# Side-chain substitutions in a minibinder against NT5C

The target was the bacterial 5' nucleotidase, deoxy (pyrimidine), type C protein (NT5C).

Target sequence: MDIEPRLGVDFGRVIHGGLLAPGDDDTVFLDGTFEEALASSATEGVYEVLPGLVEAFGGRAWIISKCGERVQKRTLAWLDHHDFYARTGIPRSNVRFCRKRRDKARHCAELGITHMIDDRLDVHDAVREIVPYRYLFGPKAGPDWVRHVPDWDAARVIREDIPVEPSRPATRRSR

Starting binder sequence: MSEDELFEIFVATMKLLRYLLEQMRARGGDPADIEAIRRLRRTVRRVFIRRMLAREERARRSRR

Computed backbone of the complex, before any changes:
Amino acid sequence: MDIEPRLGVDFGRVIHGGLLAPGDDDTVFLDGTFEEALASSATEGVYEVLPGLVEAFGGRAWIISKCGERVQKRTLAWLDHHDFYARTGIPRSNVRFCRKRRDKARHCAELGITHMIDDRLDVHDAVREIVPYRYLFGPKAGPDWVRHVPDWDAARVIREDIPVEPSRPATRRSR
Amino acid sequence: MSEDELFEIFVATMKLLRYLLEQMRARGGDPADIEAIRRLRRTVRRVFIRRMLAREERARRSRR
Repeated sequence: MDIEPRLGVDFGRVIHGGLLAPGDDDTVFLDGTFEEALASSATEGVYEVLPGLVEAFGGRAWIISKCGERVQKRTLAWLDHHDFYARTGIPRSNVRFCRKRRDKARHCAELGITHMIDDRLDVHDAVREIVPYRYLFGPKAGPDWVRHVPDWDAARVIREDIPVEPSRPATRRSR
Repeated sequence: MSEDELFEIFVATMKLLRYLLEQMRARGGDPADIEAIRRLRRTVRRVFIRRMLAREERARRSRR
């Protein structure tokens, strides 16, 4: 039996602070006060789409984020403050942090990630040999070895890439 | 062999199989042969990832 589907989701520019107007960066999360960071918004559409994806993956979903300790603390605080785990169905224990892209690839392998949503092409390149389904999130399209998902509404297509569980063999459906 | 070395071998094997698939497609290779190599690549991934998942589970149980 193949490995069951497991979803990896980046935090920055995917869950939080994505799809901003041109020229706007989410510098409040890095440079603002703790309170300003806590108040900052989730990416448009995340609460409308991600819960359904998490359910489709059977709750096997992880947040995988490359960042330093200061941002890690703010990320955890933000997730708690917005009740993110309850709203999406991602278990709190399924948050993973690392410092380097190489480490993100190792986390994906260790977690058996099959489907990865990330806004950075260099991350997709790093996991290319590990993660079979790679979704480049955000307004810029990428090369043919990623599937472009420009926003959360477009990310609904990820459900279509979840393998159907094999049926028990039957004479009328022999294949 | 260290876990880092094994991981590097896994990645290199997967990359080699991807390059082989690209060459077979570019040269108009037999679709059945291409699918066989695709299946092999999926199998290599499955074997290695199952090993990593099992290893992580043992480590978690030892900490409890």

All structures and outcomes below were computed from a structural model, so they are plausible predictions that no measurement has verified.

## 1. M14→L and L53→M

The first candidate carried M14→L in binder helix 1 and L53→M in helix 2, and it was predicted to bind better than the starting sequence. M14 had only grazed target E129, whereas leucine packed against it. M53 kept the old contacts with target R6 and L111 and also reached G112. Elsewhere, binder E56 came up against target E110 despite their like charges, binder F7 lost target A109 and I130, and binder V11 lost target E129.

Closer packing at the substituted sites may have outweighed these losses, although neither substitution was tested alone. This candidate became the parent sequence, the best design so far and the base for further changes.

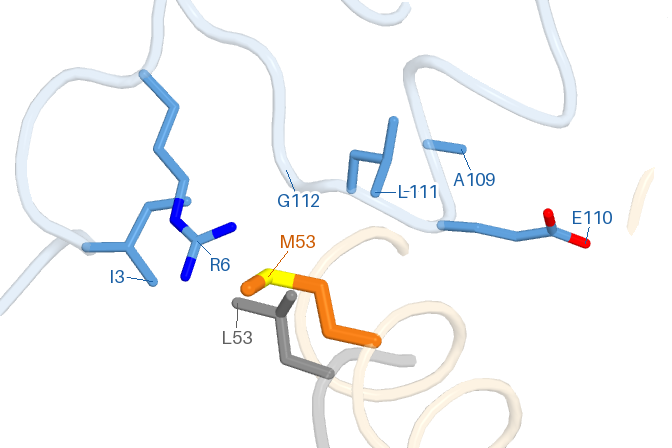
Binder L53→M is shown near target R6, L111 and G112, with the old side chain gray, the new one orange and the target residues blue. These views use one predicted model apiece and draw its polar contacts as dashes; the description keeps to bonds found in a majority of the models.

## 2. K15→R, R46→A and M53→F

Together, binder substitutions K15→R, R46→A and M53→F were predicted to be very harmful. R15 still lay against target E129 and added a hydrogen bond to the backbone of D125, while binder R45 gained one to the backbone of target I130. However, alanine at 46 gave up a salt bridge with target D2, and F53 only brushed target R6 and E110. A rigid ring may have fitted poorly where flexible methionine had reached target L111 and G112. The parent sequence was kept.

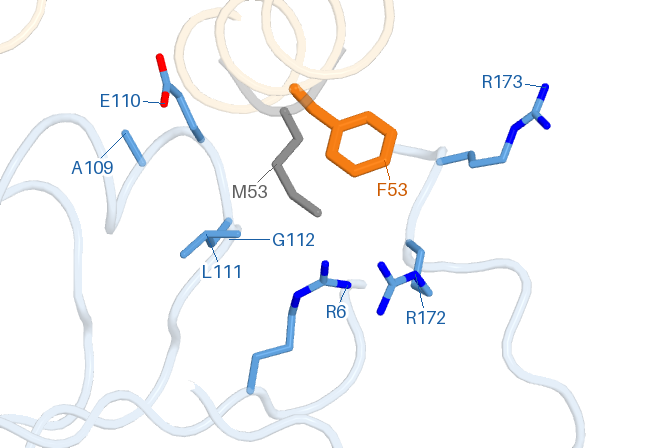
Binder M53→F is shown with target R6, E110, L111 and G112.

## 3. F7→M and K15→P

With F7→M and K15→P in helix 1, the binder was predicted to bind much worse. In the parent sequence, F7 rested on target R106 and K15 on target E129. The candidate could not be placed reliably, so its contacts were unknown. Proline lacks the backbone amide hydrogen that a helix relies on, which made helix disruption a plausible cause, but losing the aromatic ring may also have mattered.

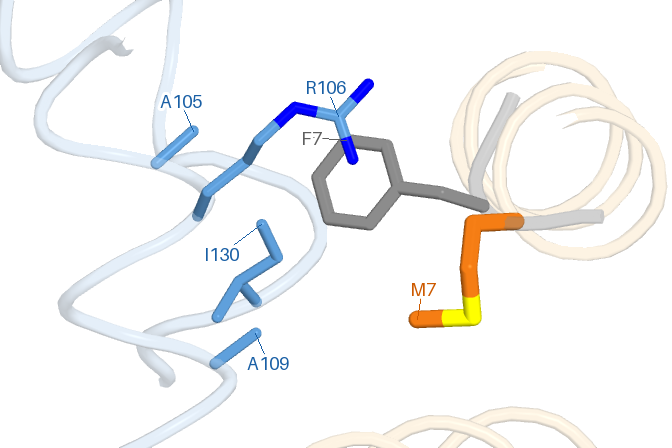
Binder F7→M is overlaid on the parent pose near target R106, A109 and I130.

## 4. L14→V and F48→L

The binder pair L14→V and F48→L was predicted to be strongly harmful. L14 had contacted target E129, and F48 in helix 2 had contacted the adjacent I130. No trustworthy pose emerged for the candidate. Both replacements were hydrophobic but smaller, suggesting that one or both sites needed enough reach as well as a nonpolar surface.

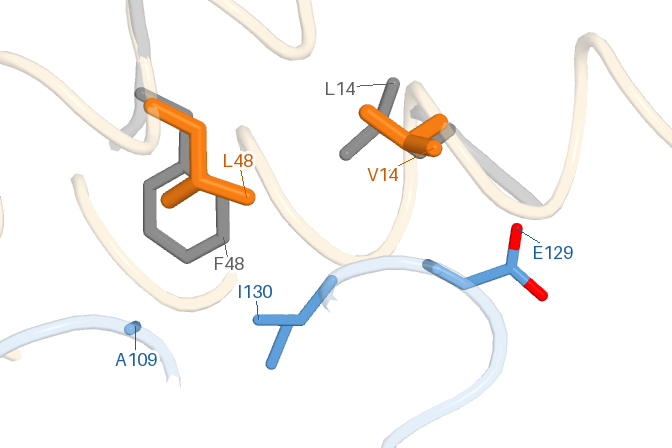
Binder L14→V and F48→L are overlaid on the parent pose beside target A109, E129 and I130.

## 5. E22→D and M52→N

Introducing E22→D and M52→N into the binder was predicted to be harmless, with binding about unchanged. Aspartate, one carbon shorter than glutamate, lost the salt bridge to target R128. N52 kept methionine's contact with target A109 but not with E110, and binder F7 regained target A109. The lost contacts were apparently dispensable or offset by that gain. With no clear benefit, neither substitution was carried forward.

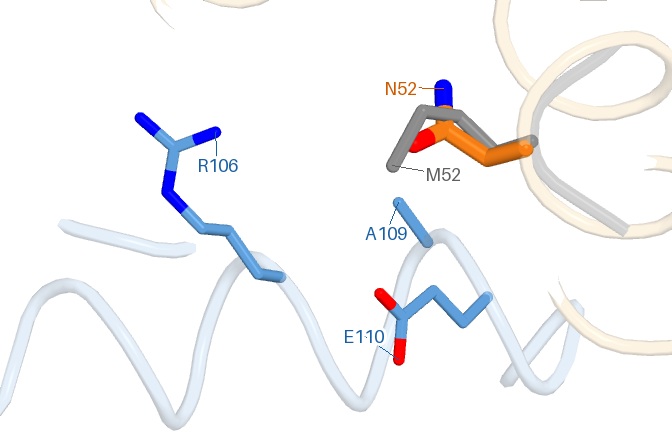
Binder M52→N is shown beside target R106, A109 and E110.

## 6. L14→M and R41→Q

This candidate combined the reversion L14→M with R41→Q in binder helix 2 and was predicted to bind worse. M14 still packed against target E129, but neutral glutamine lost the salt bridge that R41 had made with the same glutamate. A renewed contact between binder F7 and target I130 did not make up the difference. The missing charge pair was a likely cause, though the reversion could have contributed.

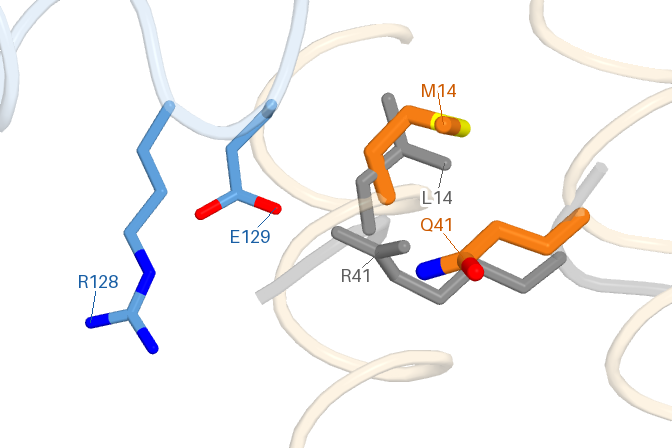
Binder L14→M and R41→Q are shown with target R128 and E129.

## 7. R18→Q and R41→F

Replacing two binder arginines, by R18→Q and R41→F, was predicted to be very harmful. In the parent sequence they formed salts bridges to target E129 from separate helices, and R18 also lay against target R128 despite sharing its charge. The model found no dependable placement for the candidate. Removing both salt bridge partners of target E129 probably took away an important anchor.

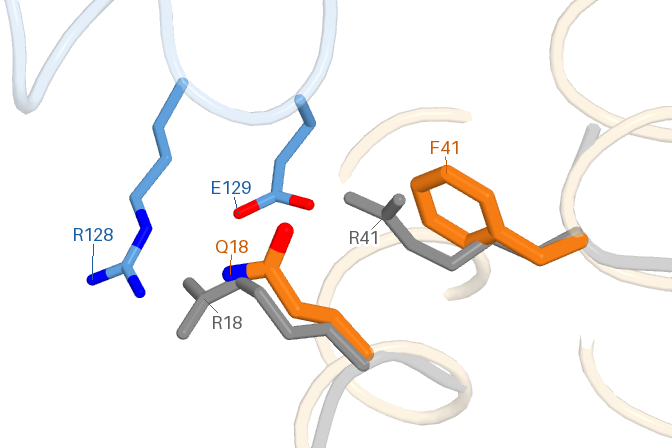
Binder R18→Q and R41→F are overlaid on the parent pose next to target R128 and E129.

## 8. E8→F and R41→W

A binder bearing E8→F and R41→W was predicted to bind far worse. E8 in helix 1 had paired with target R106, while phenylalanine found no lasting partner. Tryptophan at 41 only skimmed target E129. Binder R45 gained a hydrogen bond to the backbone of target I130, but binder R55 came close to the similarly charged target R106. Aromatic bulk seemed a poor replacement for two salt bridges on this charged surface.

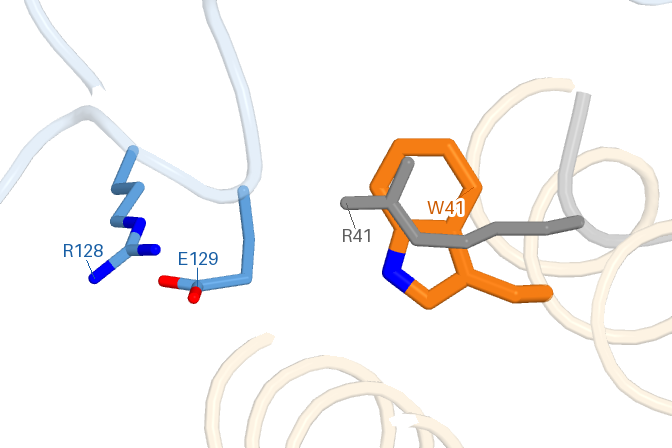
Binder R41→W is shown near target R128 and E129.

## 9. L14→I and R45→F

Much worse binding was predicted for the binder with L14→I and R45→F. The parent's L14 and R45 had rested on target E129 and I130, respectively. The new pose was too uncertain for contacts to explain the result. Isoleucine branches closer to the backbone than leucine, and a phenylalanine side chain cannot donate hydrogen bonds as arginine does, so either change could have been responsible.

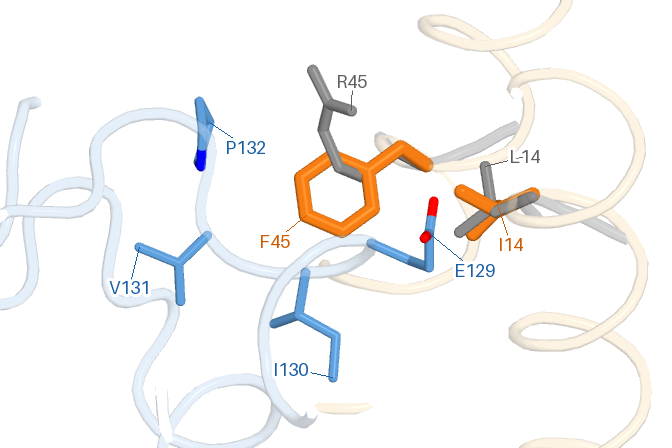
Binder R45→F and L14→I are overlaid on the parent pose with target E129, I130 and P132.

## 10. R38→E, R42→E and R46→I

Three substitutions in binder helix 2, R38→E, R42→E and R46→I, were jointly predicted to be helpful. Position 46 traded its salt bridge with target D2 for hydrophobic packing against I3, a contact that alanine had not supplied in candidate 2. Binder R45 also formed a hydrogen bond to the backbone of target I130.

Positions 38 and 42 had no stable target contact before or after. Their glutamates may have eased repulsion within an arginine-rich helix, but the three effects could not be separated. This candidate became the parent sequence, retaining L14 and M53.

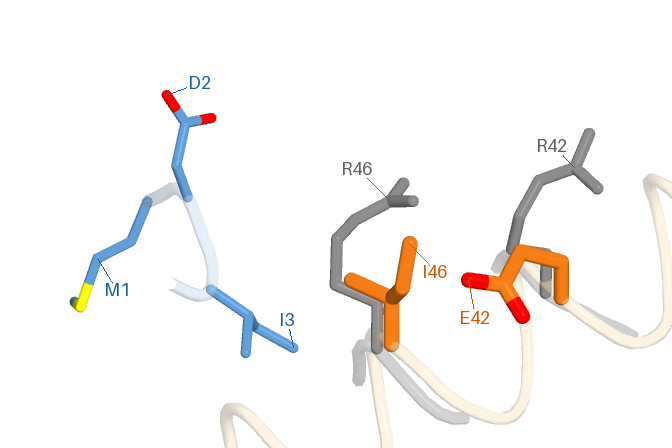
Binder R46→I and R42→E are shown with target M1, D2 and I3.

## 11. E3→V and R41→H

Compared with the new parent sequence, the binder with E3→V and R41→H was predicted to bind worse. Binder E3 had no steady partner, and valine made only a glancing contact with target R106. H41 scarcely reached target E129, so the salt bridge disappeared, although binder F7 picked up target I130. Histidine is shorter than arginine and mostly uncharged at neutral pH, which probably made it a weaker partner for glutamate.

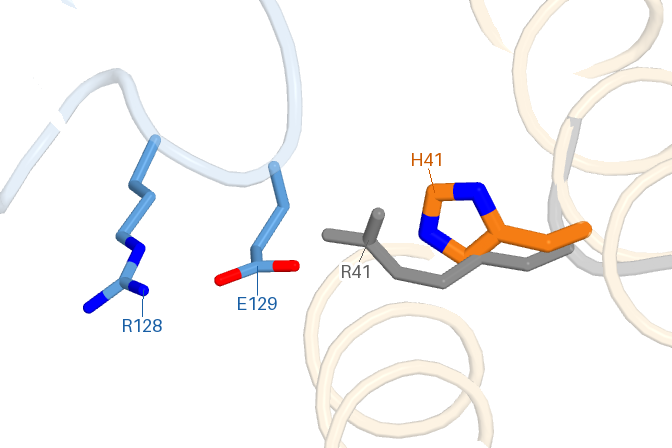
Binder R41→H is shown beside target R128 and E129.

## 12. F7→I, K15→L and R41→K

The combination of F7→I, K15→L and R41→K in the binder was predicted to be highly harmful. I7 nearly lost contact with target R106, and binder F48 came away from target I130. Yet target E129 remained well surrounded: L15 packed against it, K41 preserved the salt bridge, and binder R18 added packing. Keeping a positive charge at 41 was therefore not sufficient here. The loss could have reflected weaker aromatic packing, the missing charge at 15, or lysine's different geometry.

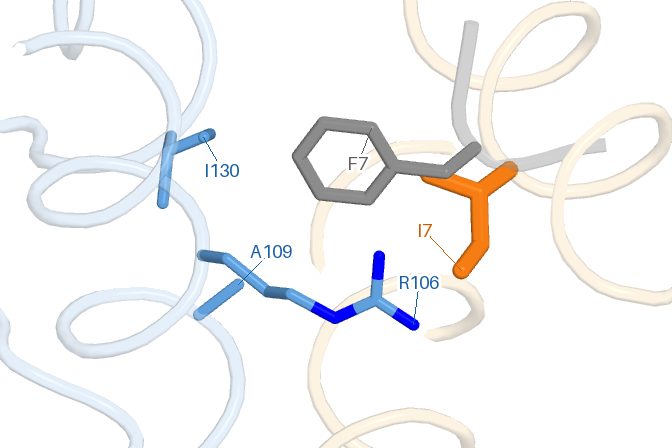
Binder F7→I is shown with target R106, A109 and I130.

## 13. L14→M and M52→H

With L14→M and M52→H, the binder was predicted to bind much worse. Both positions kept their target partners, E129 for residue 14 and A109 and E110 for residue 52. Target I130 lost its contact with binder F48 and gained one with binder F7. These modest shifts did not readily explain so large a decline, although candidate 12 had lost the same F48 contact.

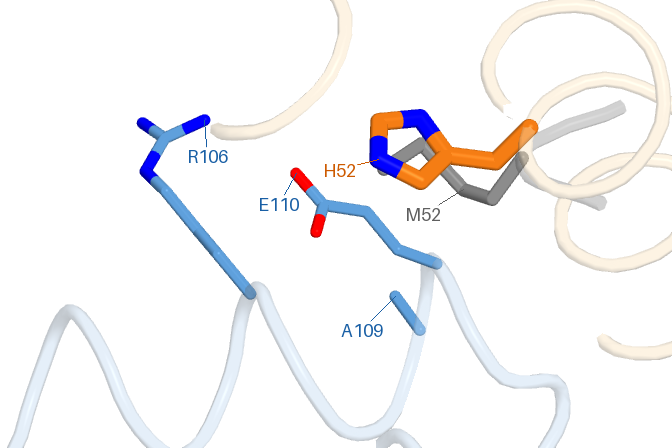
Binder M52→H is shown near target R106, A109 and E110.

## 14. R41→H and I49→V

Pairing R41→H with I49→V in binder helix 2 was predicted to be harmful. Histidine made no persistent contact where arginine had bridged to target E129. Valine, one carbon smaller than isoleucine, kept target I3 but lost A109. A new salt bridge between binder E8 and target R102 did not rescue the candidate. As in candidate 11, the lost charge at 41 was a reasonable suspect.

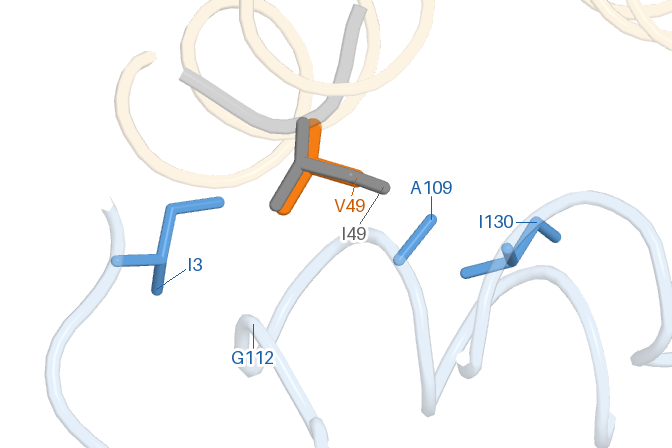
Binder I49→V is shown among target I3, A109, G112 and I130.

## 15. R50→H, M52→R and E56→I

This candidate carried R50→H, M52→R and E56→I in binder helix 2 and was predicted to bind worse. H50 kept target M1 and added I3, while R52 kept its packing and added a salt bridge to target E110. I56 stayed against target E110 without the former like charge, and binder E8 paired with target R106. The contacts looked favorable and did not explain the outcome, a reminder that added interactions need not improve predicted binding.

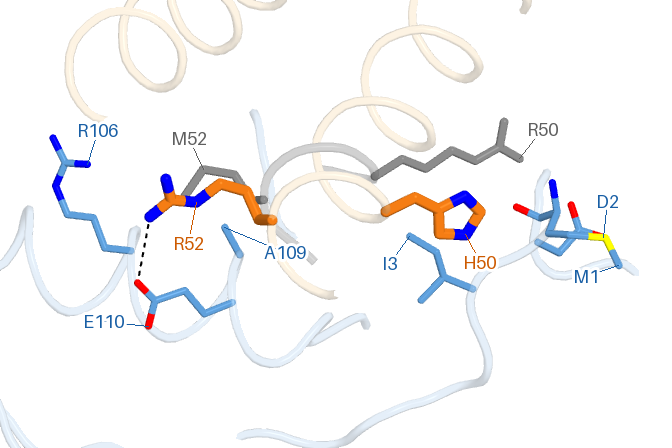
Binder M52→R and R50→H are shown with target M1, I3, A109 and E110.

## 16. R18→H, R41→H and R50→E

Exchanging three binder arginines through R18→H, R41→H and R50→E was predicted to be very harmful. Both histidines made hydrogen bonds to target E129 in place of salt bridges, and H18 packed against target R128 and E129. E50 retained only a faint contact with target M1, while binder F48 gained target A109. Neutral hydrogen bonds seemed unable to replace the charge pairs, though the charge reversal at 50 may have added to the cost.

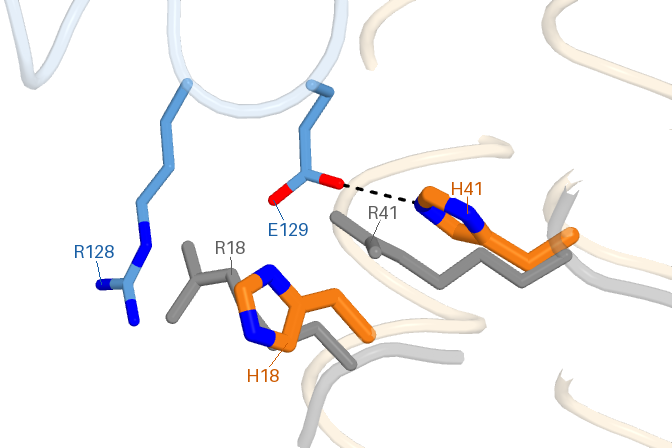
Binder R18→H and R41→H are shown next to target R128 and E129.

## 17. F7→L, R41→Y and I49→K

The binder containing F7→L, R41→Y and I49→K was predicted to bind far worse. In the parent sequence, F7 met target R106, R41 paired with target E129, and I49 lay against target I3 and A109. No reliable arrangement was found for the candidate. It had lost a salt bridge partner and put a charge at a position facing nonpolar residues, and either could have unsettled the complex.

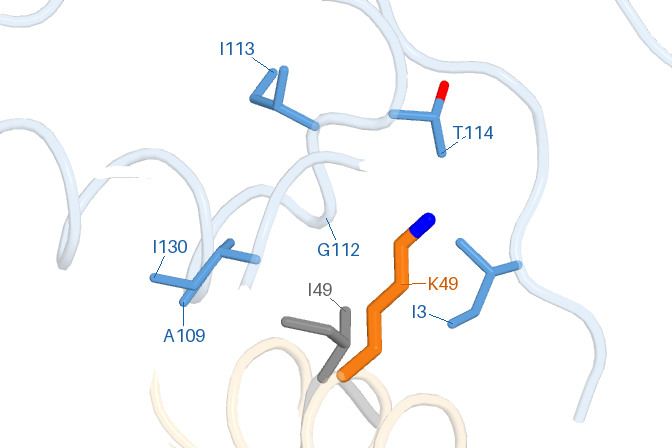
Binder I49→K is overlaid on the parent pose near target I3, A109, G112 and I130.

## 18. R41→G and R45→F

R41→G and R45→F, one turn apart in binder helix 2, were together predicted to be strongly harmful. They removed the side chains that bridged to target E129, hydrogen-bonded to the backbone of I130 and packed against P132. The candidate's position on the target remained uncertain. Loss of these polar links was a plausible explanation, and glycine may also have loosened the helix.

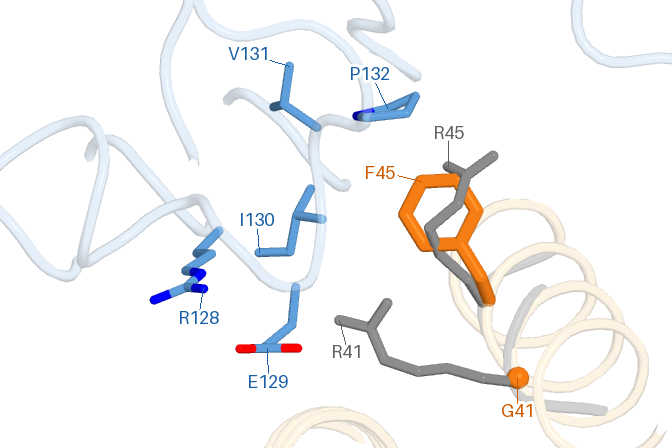
Binder R45→F and R41→G are overlaid on the parent pose beside target E129, I130 and P132.

## 19. E8→D and I49→V

The binder substitutions E8→D and I49→V were predicted to be harmless, leaving binding about the same. D8 formed a salt bridge with target R102, which E8 had only grazed. V49 again kept target I3 and lost A109. Candidate 14 had the same valine and also a bridge to target R102, so the comparison pointed to R41→H as the likelier cause of that earlier decline. The parent sequence was retained.

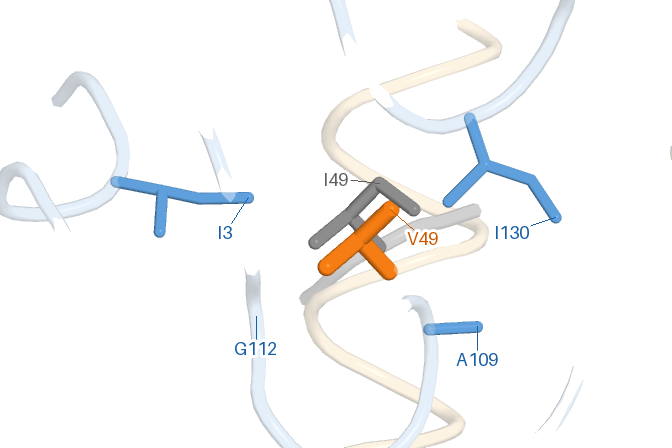
Binder I49→V is shown with target I3, A109, G112 and I130.

## The resulting design and what the predictions favored

Candidate 10 was the best overall and was predicted to bind far better than the starting binder. It carried M14→L, R38→E, R42→E, R46→I and L53→M, and its interface was modelled with confidence.

Final binder sequence: MSEDELFEIFVATLKLLRYLLEQMRARGGDPADIEAIERLRETVRIVFIRRMMAREERARRSRR

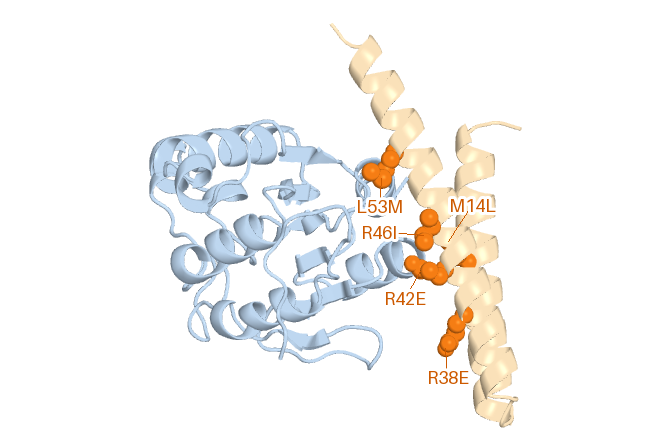
The whole final complex is shown with the target pale blue, the binder pale orange and the side chains that differ from the start as orange spheres.

The predictions favored a binder that surrounded target E129, with arginines at 18 and 41 for salt bridges and with L14 and K15 for packing. Every candidate that replaced binder R41 was predicted to bind worse, although each also carried other substitutions. Nearby, the favored design kept R45 for its hydrogen bond to the backbone of target I130, F48 against that same residue, and both F7 and D4 against target R106.

Further along binder helix 2, the predictions favored nonpolar side chains: I46 and I49 against target I3, and flexible M53 beside target G112. Acidic residues at binder positions 38 and 42 accompanied an improvement without contacting the target. Binder positions 8, 22, 49 and 52 tolerated the particular smaller residues tried in candidates 5 and 19.

The predictions argued against removing the positive charges around target E129, replacing interface arginines with aromatic rings, shrinking binder F7 or F48, and placing proline or glycine within the helices. Lysine at binder position 49, histidine or arginine at 52, and phenylalanine at 53 also appeared only in candidates predicted to bind worse. Because substitutions always came in groups, each of these preferences remained an inference.